# Nanobody substitutions at the interface with a BolA-like protein

The target is a BolA-like protein from Alveolata.

Target sequence: MFRSLVRMVDQEVVRKKLVDTLKPALLEVNDVSGGCGASYDALIVSDAFEGKRLLDRQRLVNDALKEELKDIHAFTMKCVTPAEWEKRKPS

Starting nanobody, numbered sequentially along the chain: EVQLLESGGGEVQPGGSLRLSCAASGFTLYLYGMSWYRQAPGKQREWVSIIDLMGRTRYAESVKGRFTISRDNAKNTLYLQMSSLRAEDTAVYYCARHNLHFPGRPDVADADYWGQGTLVTVKP

In silico complex, binder last:
């Protein structure tokens, strides 16, 4: 039984960096390490990705989280524009 | 601990106005999509309005033009300004936080935290 958890990176820090940098229309951030802050999945819907290929979109996210990624063991992401998101069925 | 606390409900005459508040603690409100839902006795909980991370707002058709969602980031508080109230607006109103998608109408399942609710009664 844990009385407290030591987190590698707080989810709110990740969310704040992504919101402030990429101005997403929609942002989902899930801690997939059981609350330890070591691994995250993210869905990022932002106009900042317009006209960019997948690798360049990932670079934008990695640059925004450069300091935090030093302490995150796994970070997976889906980076789409609002137009792309509205054309796709959520699933 | 994430908590949402609604207030501002009460009795009002038809055509009247109320402002609901939802005080958030344990998280930073503007980092999430925030919404209002309502539930009338014997009915399913239904979506009323949402404000996204960029401050863009959407409304259920039944309240469009009468209700306004807003937030005060300094107070970490969500609001619902209700005007031109009708008998069918009588319900318990809930604020909700979303970690998930914003395009389209928010599903109840998309909310990860709920408040306890505040009762709004529009008298006949």

All structures and effects on binding described here are computed predictions, not measurements.

## CDR3 and its CDR1 neighbours

The first mutant, p.Phe102Arg in the binder's CDR3, scores above the starting design. Phe102 only grazes target Leu26, and Arg102 makes similarly light contact with target Trp85 and Ser91, while binder Leu100 gains packing against target Leu43. The benefit may come from how the loop settles more than from the arginine's own contacts. This mutant becomes the parent, the best design so far, from which further mutants are made and against which they are judged.

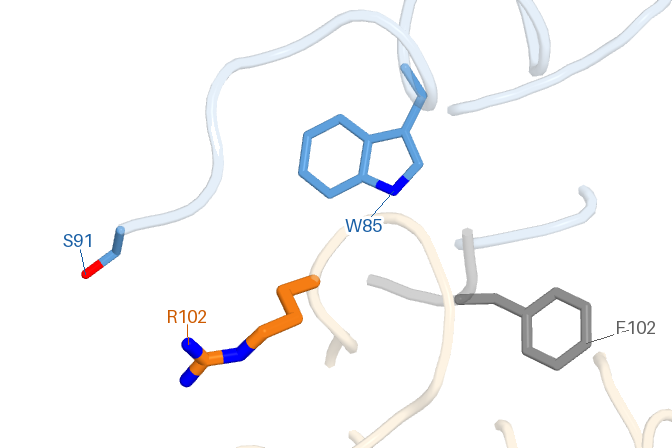
The p.Phe102Arg site near target Trp85 and Ser91, with the old binder laid onto the new pose, the old side chain gray, the new one orange and target residues blue. Dashes in these pictures mark polar contacts in a single prediction; the discussion ignores those that don't recur across predictions.

Combining p.Phe27Glu with p.Pro103Phe is expected to hurt badly. In the parent, Phe27 of CDR1 brushes target Glu12, and Pro103 rests against target Trp85 and Glu86. The mutant cannot be placed reliably on the target, so its contacts are unknown and neither substitution can be singled out.

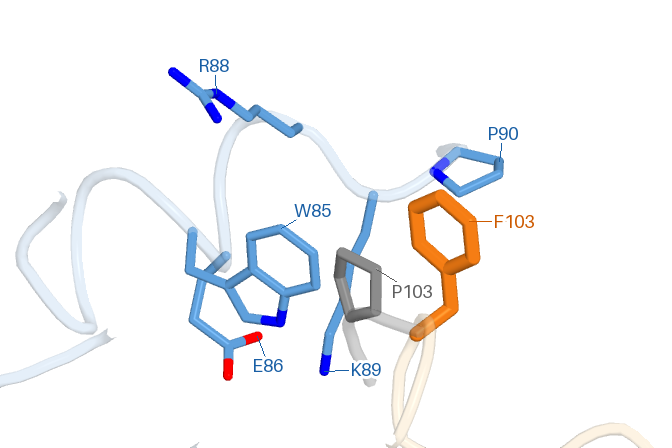
The p.Pro103Phe site with target Trp85, Glu86 and Arg88.

The pair p.Thr28Lys and p.Pro103Ile also scores far below the parent. Binder Thr28 normally hydrogen-bonds to target Glu12 through both backbone and side chain, but this mutant yields no dependable complex to compare. Both double mutants remove Pro103, which suggests that its rigid ring may help shape CDR3, although the CDR1 substitutions could also be responsible.

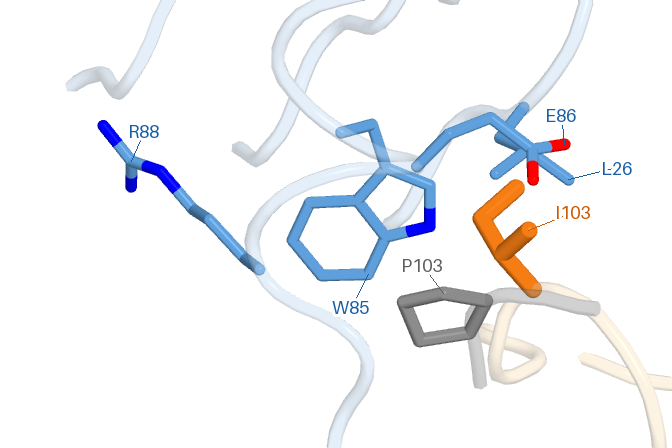
The p.Pro103Ile site with target Leu26, Trp85, Glu86 and Arg88.

With p.Asn99Phe, the design comes out behind in the prediction. Binder Asn99 hydrogen-bonds to target Arg15, Asn30 and the backbone of Val29, and lies against Glu28, linking a target helix and strand. The phenyl ring cannot replace those bonds and only skims Glu28. Binder His101 gains a backbone hydrogen bond to target Glu28, but binder Leu100 loses its packing on target Leu26, Glu28 and Leu43.

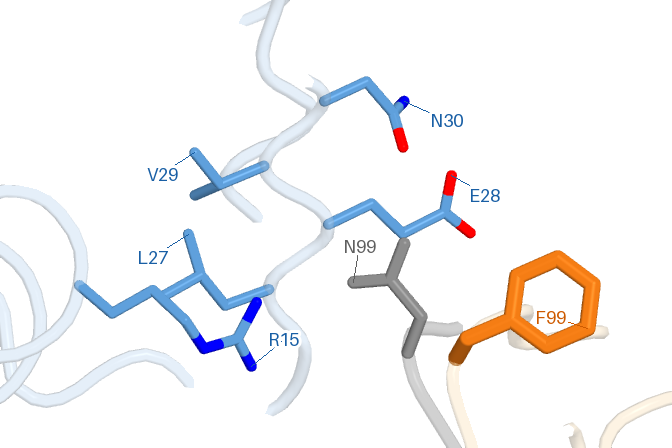
The p.Asn99Phe site among target Arg15, Glu28, Val29 and Asn30.

In CDR1, p.Tyr30Asn scores below the parent. The tyrosine reaches the target helix, hydrogen-bonding to Lys16 and Asp20 and resting on Val19. Asparagine is also polar but is probably too short, as it keeps no stable contact with the target. Binder Leu31 also loses its packing against target Arg15.

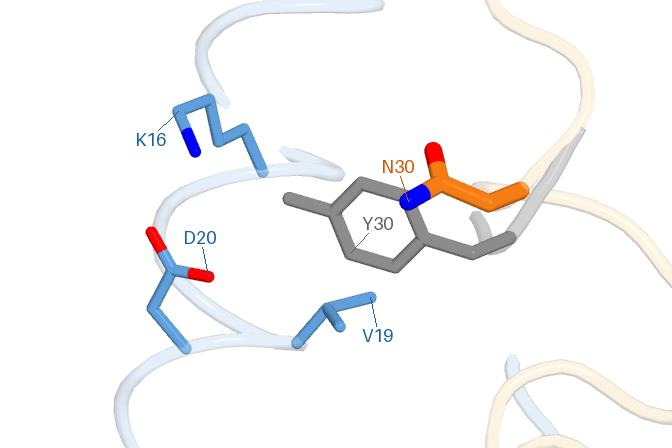
The p.Tyr30Asn site facing target Lys16, Val19 and Asp20.

Back in CDR3, p.Asn99Asp is expected to hurt. Aspartate is about the size of asparagine and forms a salt bridge with target Arg15, but the hydrogen bonds to target Asn30 and the Val29 backbone disappear. It still lies against target Glu28, now placing two negative charges together. The site seems to suit a neutral amide, which can both donate and accept hydrogen bonds.

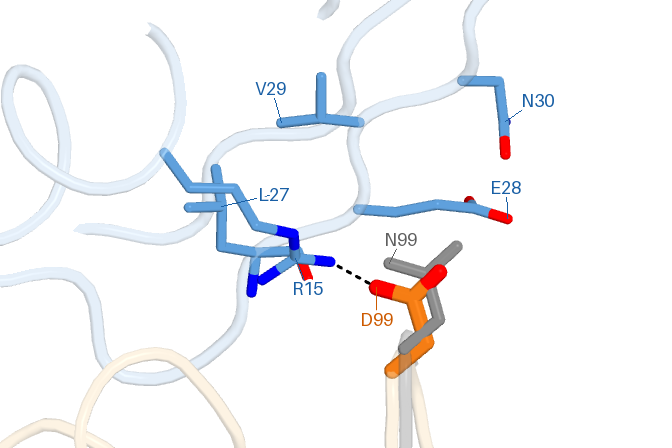
The p.Asn99Asp site with target Arg15, Glu28, Val29 and Asn30.

## CDR2 and CDR3 along the target strand

The mutant carrying p.Thr28Tyr and p.Leu53Thr comes out far behind in the prediction. Binder Tyr28 keeps the backbone hydrogen bond to target Glu12 but loses the side-chain one. In CDR2, Thr53 trades leucine's packing on target Leu27 for a hydrogen bond to the backbone of target Pro24. Each position gives something up, and their shares of the loss cannot be separated.

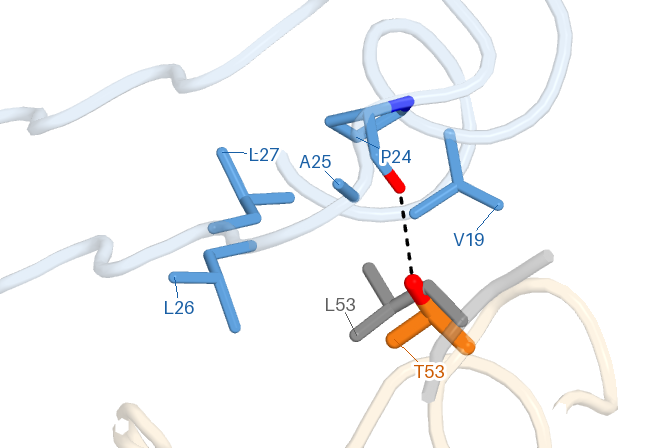
The p.Leu53Thr site beside target Val19, Pro24 and Leu27.

Together, p.Asn99Tyr and p.Arg102Asp score below the parent. Like phenylalanine before it, Tyr99 loses the asparagine's hydrogen bonds and only grazes target Glu28. Asp102 gives up the arginine's light contacts with target Trp85 and Ser91, and binder Leu100 comes away from target Leu26 and Leu43. The resemblance to p.Asn99Phe suggests that a ring fits poorly at position 99, though Asp102 may contribute.

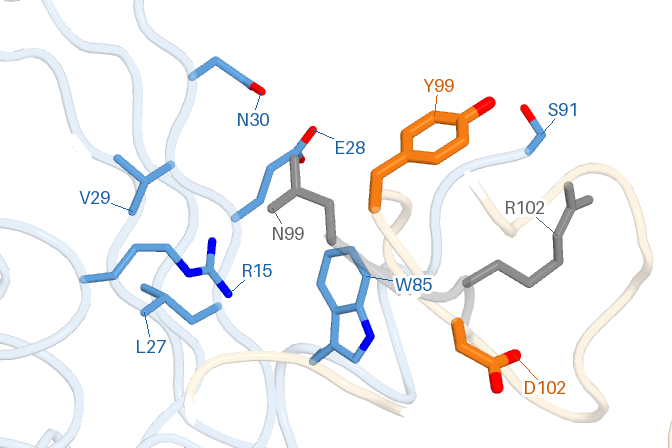
The p.Asn99Tyr and p.Arg102Asp sites with target Arg15, Glu28, Asn30, Trp85 and Ser91.

The substitution p.Leu53Ile scores about level with the parent. Isoleucine preserves the packing on target Leu27 and also reaches target Val19, without a clear benefit. A hydrophobic side chain of the same size appears acceptable in this background, and the parent keeps Leu53.

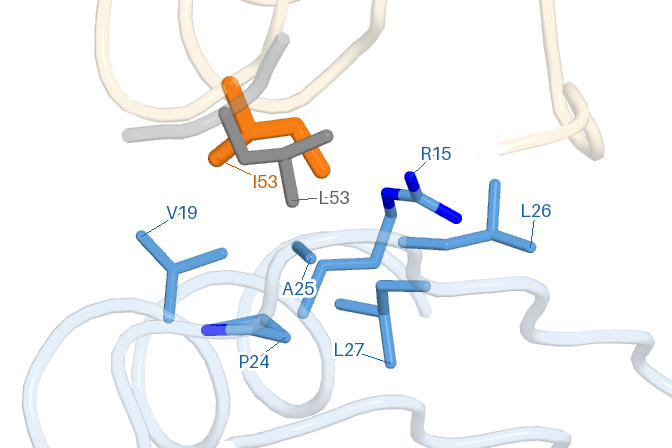
The p.Leu53Ile site with target Val19, Pro24 and Leu27.

At the same position, p.Leu53Asp is expected to hurt severely. The leucine that lies against target Leu27 gives way to a short, charged side chain, and no trustworthy binding arrangement emerges. A likely reason is the cost of stripping water from a carboxylate beside a nonpolar surface.

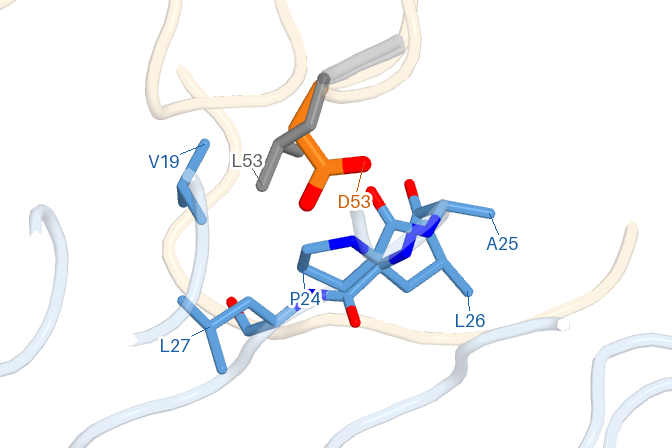
The p.Leu53Asp mutant laid onto the parent's pose, near target Val19, Pro24 and Leu27.

The opposite charge, p.Leu53Lys, scores far below the parent too. Its placement on the target is again uncertain, so there are no new contacts to read. Since both charges fare poorly and isoleucine is tolerated, the patch around target Leu27 probably needs a hydrophobic partner.

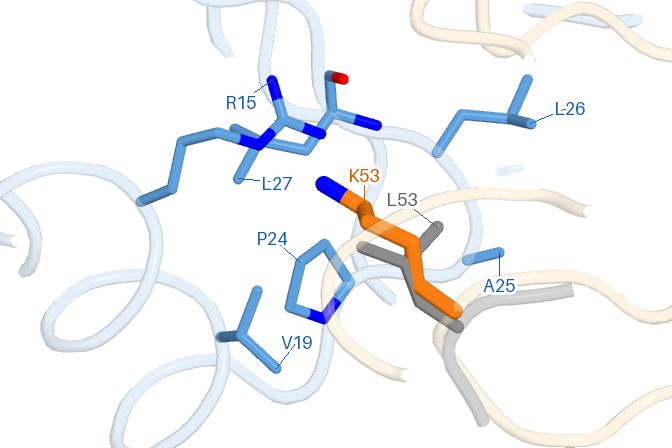
The p.Leu53Lys mutant laid onto the parent's pose, near target Arg15, Val19 and Leu27.

## Around the target helices

With p.Tyr32Gln in CDR1, the design falls far behind in the prediction. The parent's Tyr32 lies against target Arg15, whereas the mutant has no reliably modelled complex. An aromatic ring offers arginine a broad face and possibly a cation–π interaction, which glutamine cannot supply.

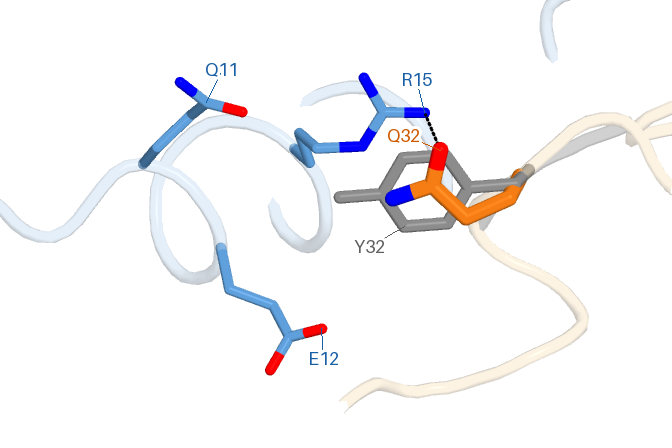
The p.Tyr32Gln site with target Gln11, Glu12 and Arg15.

Pairing p.Phe27Trp with p.Leu53Asp gives a mutant that scores far below the parent. The original residues touch target Glu12 lightly and pack against target Leu27, respectively, and their replacements cannot be positioned with confidence. Asp53 alone already produces a large loss, so this says little about Trp27 except that it offers no rescue.

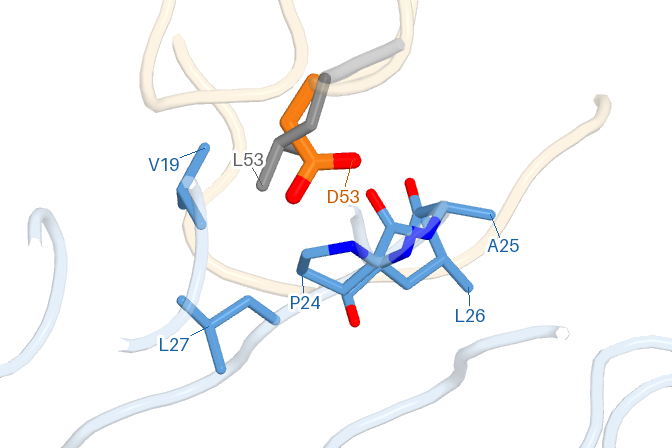
The p.Leu53Asp site of the double mutant, laid onto the parent's pose beside target Val19, Pro24 and Leu27.

On its own, p.Pro103Asn is expected to hurt. Asparagine hydrogen-bonds to target Glu86 but gives up proline's packing on target Trp85 and Glu86, and binder Leu100 loses its packing on target Leu43. The new bond apparently does not make up for the proline's fit or rigidity, consistent with the earlier double mutants at this position.

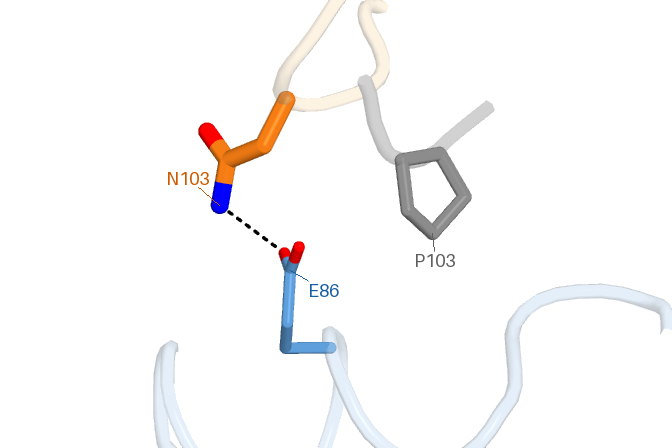
The p.Pro103Asn site beside target Glu86, with the old binder laid onto the new pose.

The combination of p.Arg56Asn and p.Gly104Ile comes out behind in the prediction. In CDR2, Arg56 brushes target Ala25 and Asp47, while Asn56 holds no lasting contact. In CDR3, the backbone hydrogen bond from Gly104 to target Glu86 is replaced by a glancing touch, and binder Asn99 stops packing on target Glu28. Glycine may allow a backbone shape that isoleucine resists, but neither substitution is tested alone.

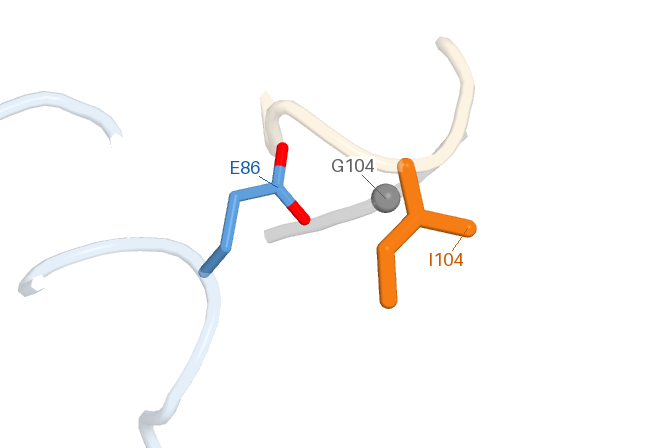
The p.Gly104Ile site next to target Glu86.

The CDR1 mutant p.Tyr32Arg scores below the parent. Arg32 still lies against target Arg15 and adds a hydrogen bond to target Gln11 and a salt bridge with Glu12, while binder Pro103 picks up target Lys89. However, its positive charge now sits close to that of Arg15. The binder also loses hydrogen bonds from Thr28 to target Glu12 and from Asn99 to the target Val29 backbone, along with Tyr30's packing on target Val19. Taken with the glutamine result, this points to an uncharged aromatic residue at position 32.

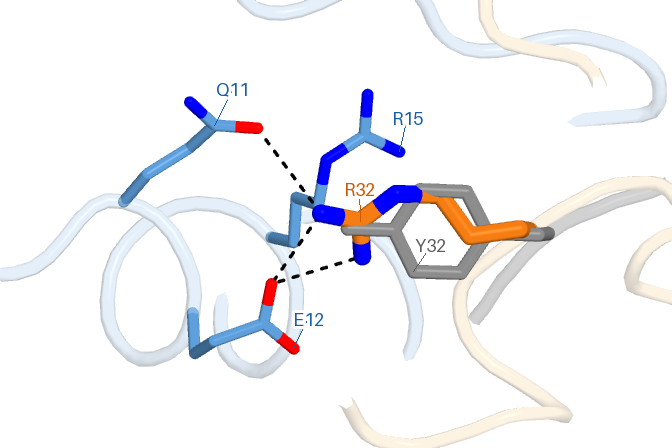
The p.Tyr32Arg site among target Gln11, Glu12 and Arg15.

## The target strand and the loop before it

Introduced together, p.Met54Val and p.Leu100Phe come out ahead in the prediction. Val54 keeps methionine's contact with target Lys23 and adds Ala25. Binder Asp52 and Leu53 also settle against target Ala25, with Leu53 forming a backbone-to-backbone hydrogen bond to it. Phe100 retains leucine's packing on target Glu28, Leu43 and Trp85, but not Leu26. The new contacts cluster in CDR2, although either substitution could cause the gain. Both pass into the new parent.

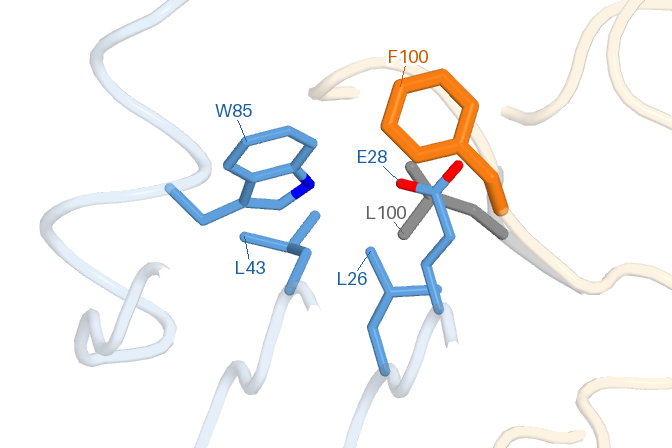
The p.Leu100Phe site with target Leu26, Glu28, Leu43 and Trp85.

From that parent, p.Phe100Gly is expected to help. Removing the ring gives up packing on target Glu28, Leu43 and Trp85, but the Gly100 backbone now hydrogen-bonds to the backbone of target Leu27. Glycine's small size and flexibility plausibly let CDR3 meet the strand edge, which may be worth more here than side-chain packing. Gly100 is carried forward.

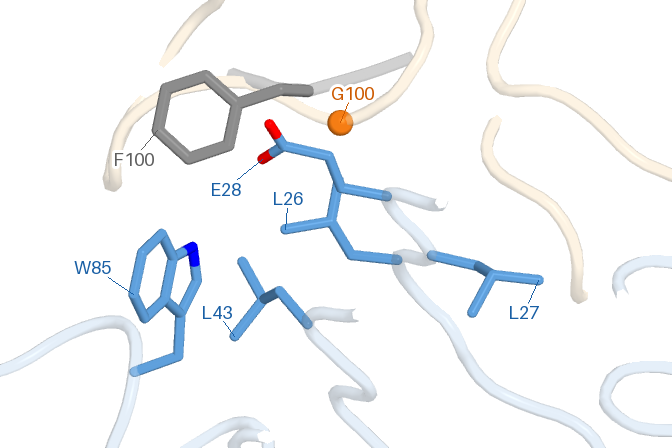
The p.Phe100Gly site with target Leu27, Glu28, Leu43 and Trp85.

Adding p.Leu53Ile and p.Asn99Asp leaves the design far behind this parent in the prediction. Binder residue 53 keeps target Leu27 but shifts from Pro24 and Ala25 to Val19 and Leu26. Asp99 forms a salt bridge with target Arg15 and retains the Glu28 packing and Val29 backbone bond, but loses the bond to Asn30. In an earlier parent, Ile53 alone is neutral and Asp99 alone is unfavorable. The contacts do not fully explain the larger loss here, and neither substitution is kept.

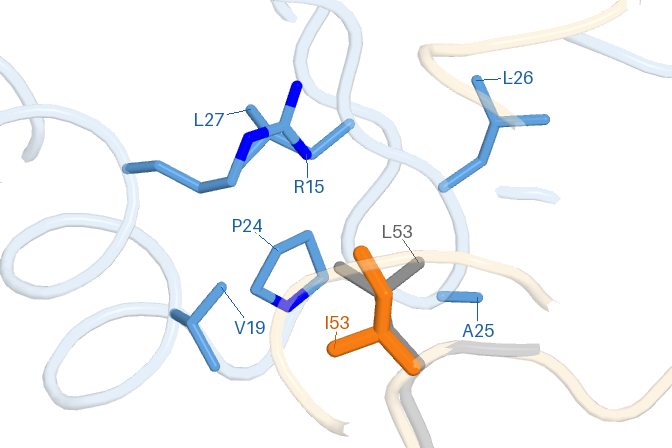
The p.Leu53Ile site with target Val19, Pro24, Ala25, Leu26 and Leu27.

## The interface as a whole

The best design carries p.Met54Val, p.Leu100Gly and p.Phe102Arg relative to the start. It scores far above the starting nanobody, and its interface is predicted with confidence.

Final sequence: EVQLLESGGGEVQPGGSLRLSCAASGFTLYLYGMSWYRQAPGKQREWVSIIDLVGRTRYAESVKGRFTISRDNAKNTLYLQMSSLRAEDTAVYYCARHNGHRPGRPDVADADYWGQGTLVTVKP

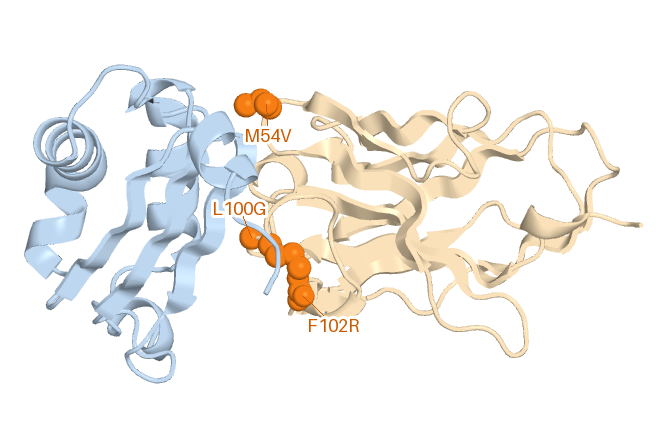
The whole final complex, with the target pale blue, the binder pale orange and side chains that differ from the start as orange spheres.

Along the target helix from Glu12 to Asp20, the predictions favor a CDR1 that combines hydrogen bonding with broad packing surfaces. Binder Thr28 bonds to target Glu12, Leu31 lies along the helix, and Tyr30 and Tyr32 cover target Val19 and Arg15 while bonding to Asp20 and Glu12. Smaller amides in place of the tyrosines are expected to hurt, as is arginine at position 32.

On the target strand and its preceding loop, the predictions favor an aliphatic residue at binder position 53, with leucine the safest choice and either charge best avoided. Val54 fits beside target Lys23 and Ala25, though its benefit is never isolated. Binder position 99 does best with asparagine's neutral amide, ahead of an acid or an aromatic ring. At position 100, glycine and its backbone bond are preferred to phenylalanine's bulk, with His101 alongside on target Leu26.

Near target Trp85 and Glu86, the predictions favor keeping binder Pro103 for packing, arginine over phenylalanine at 102 and, less certainly, Gly104 for its backbone bond. Across the site, a new salt bridge or hydrogen bond is not expected to improve binding when it costs existing packing or brings like charges together.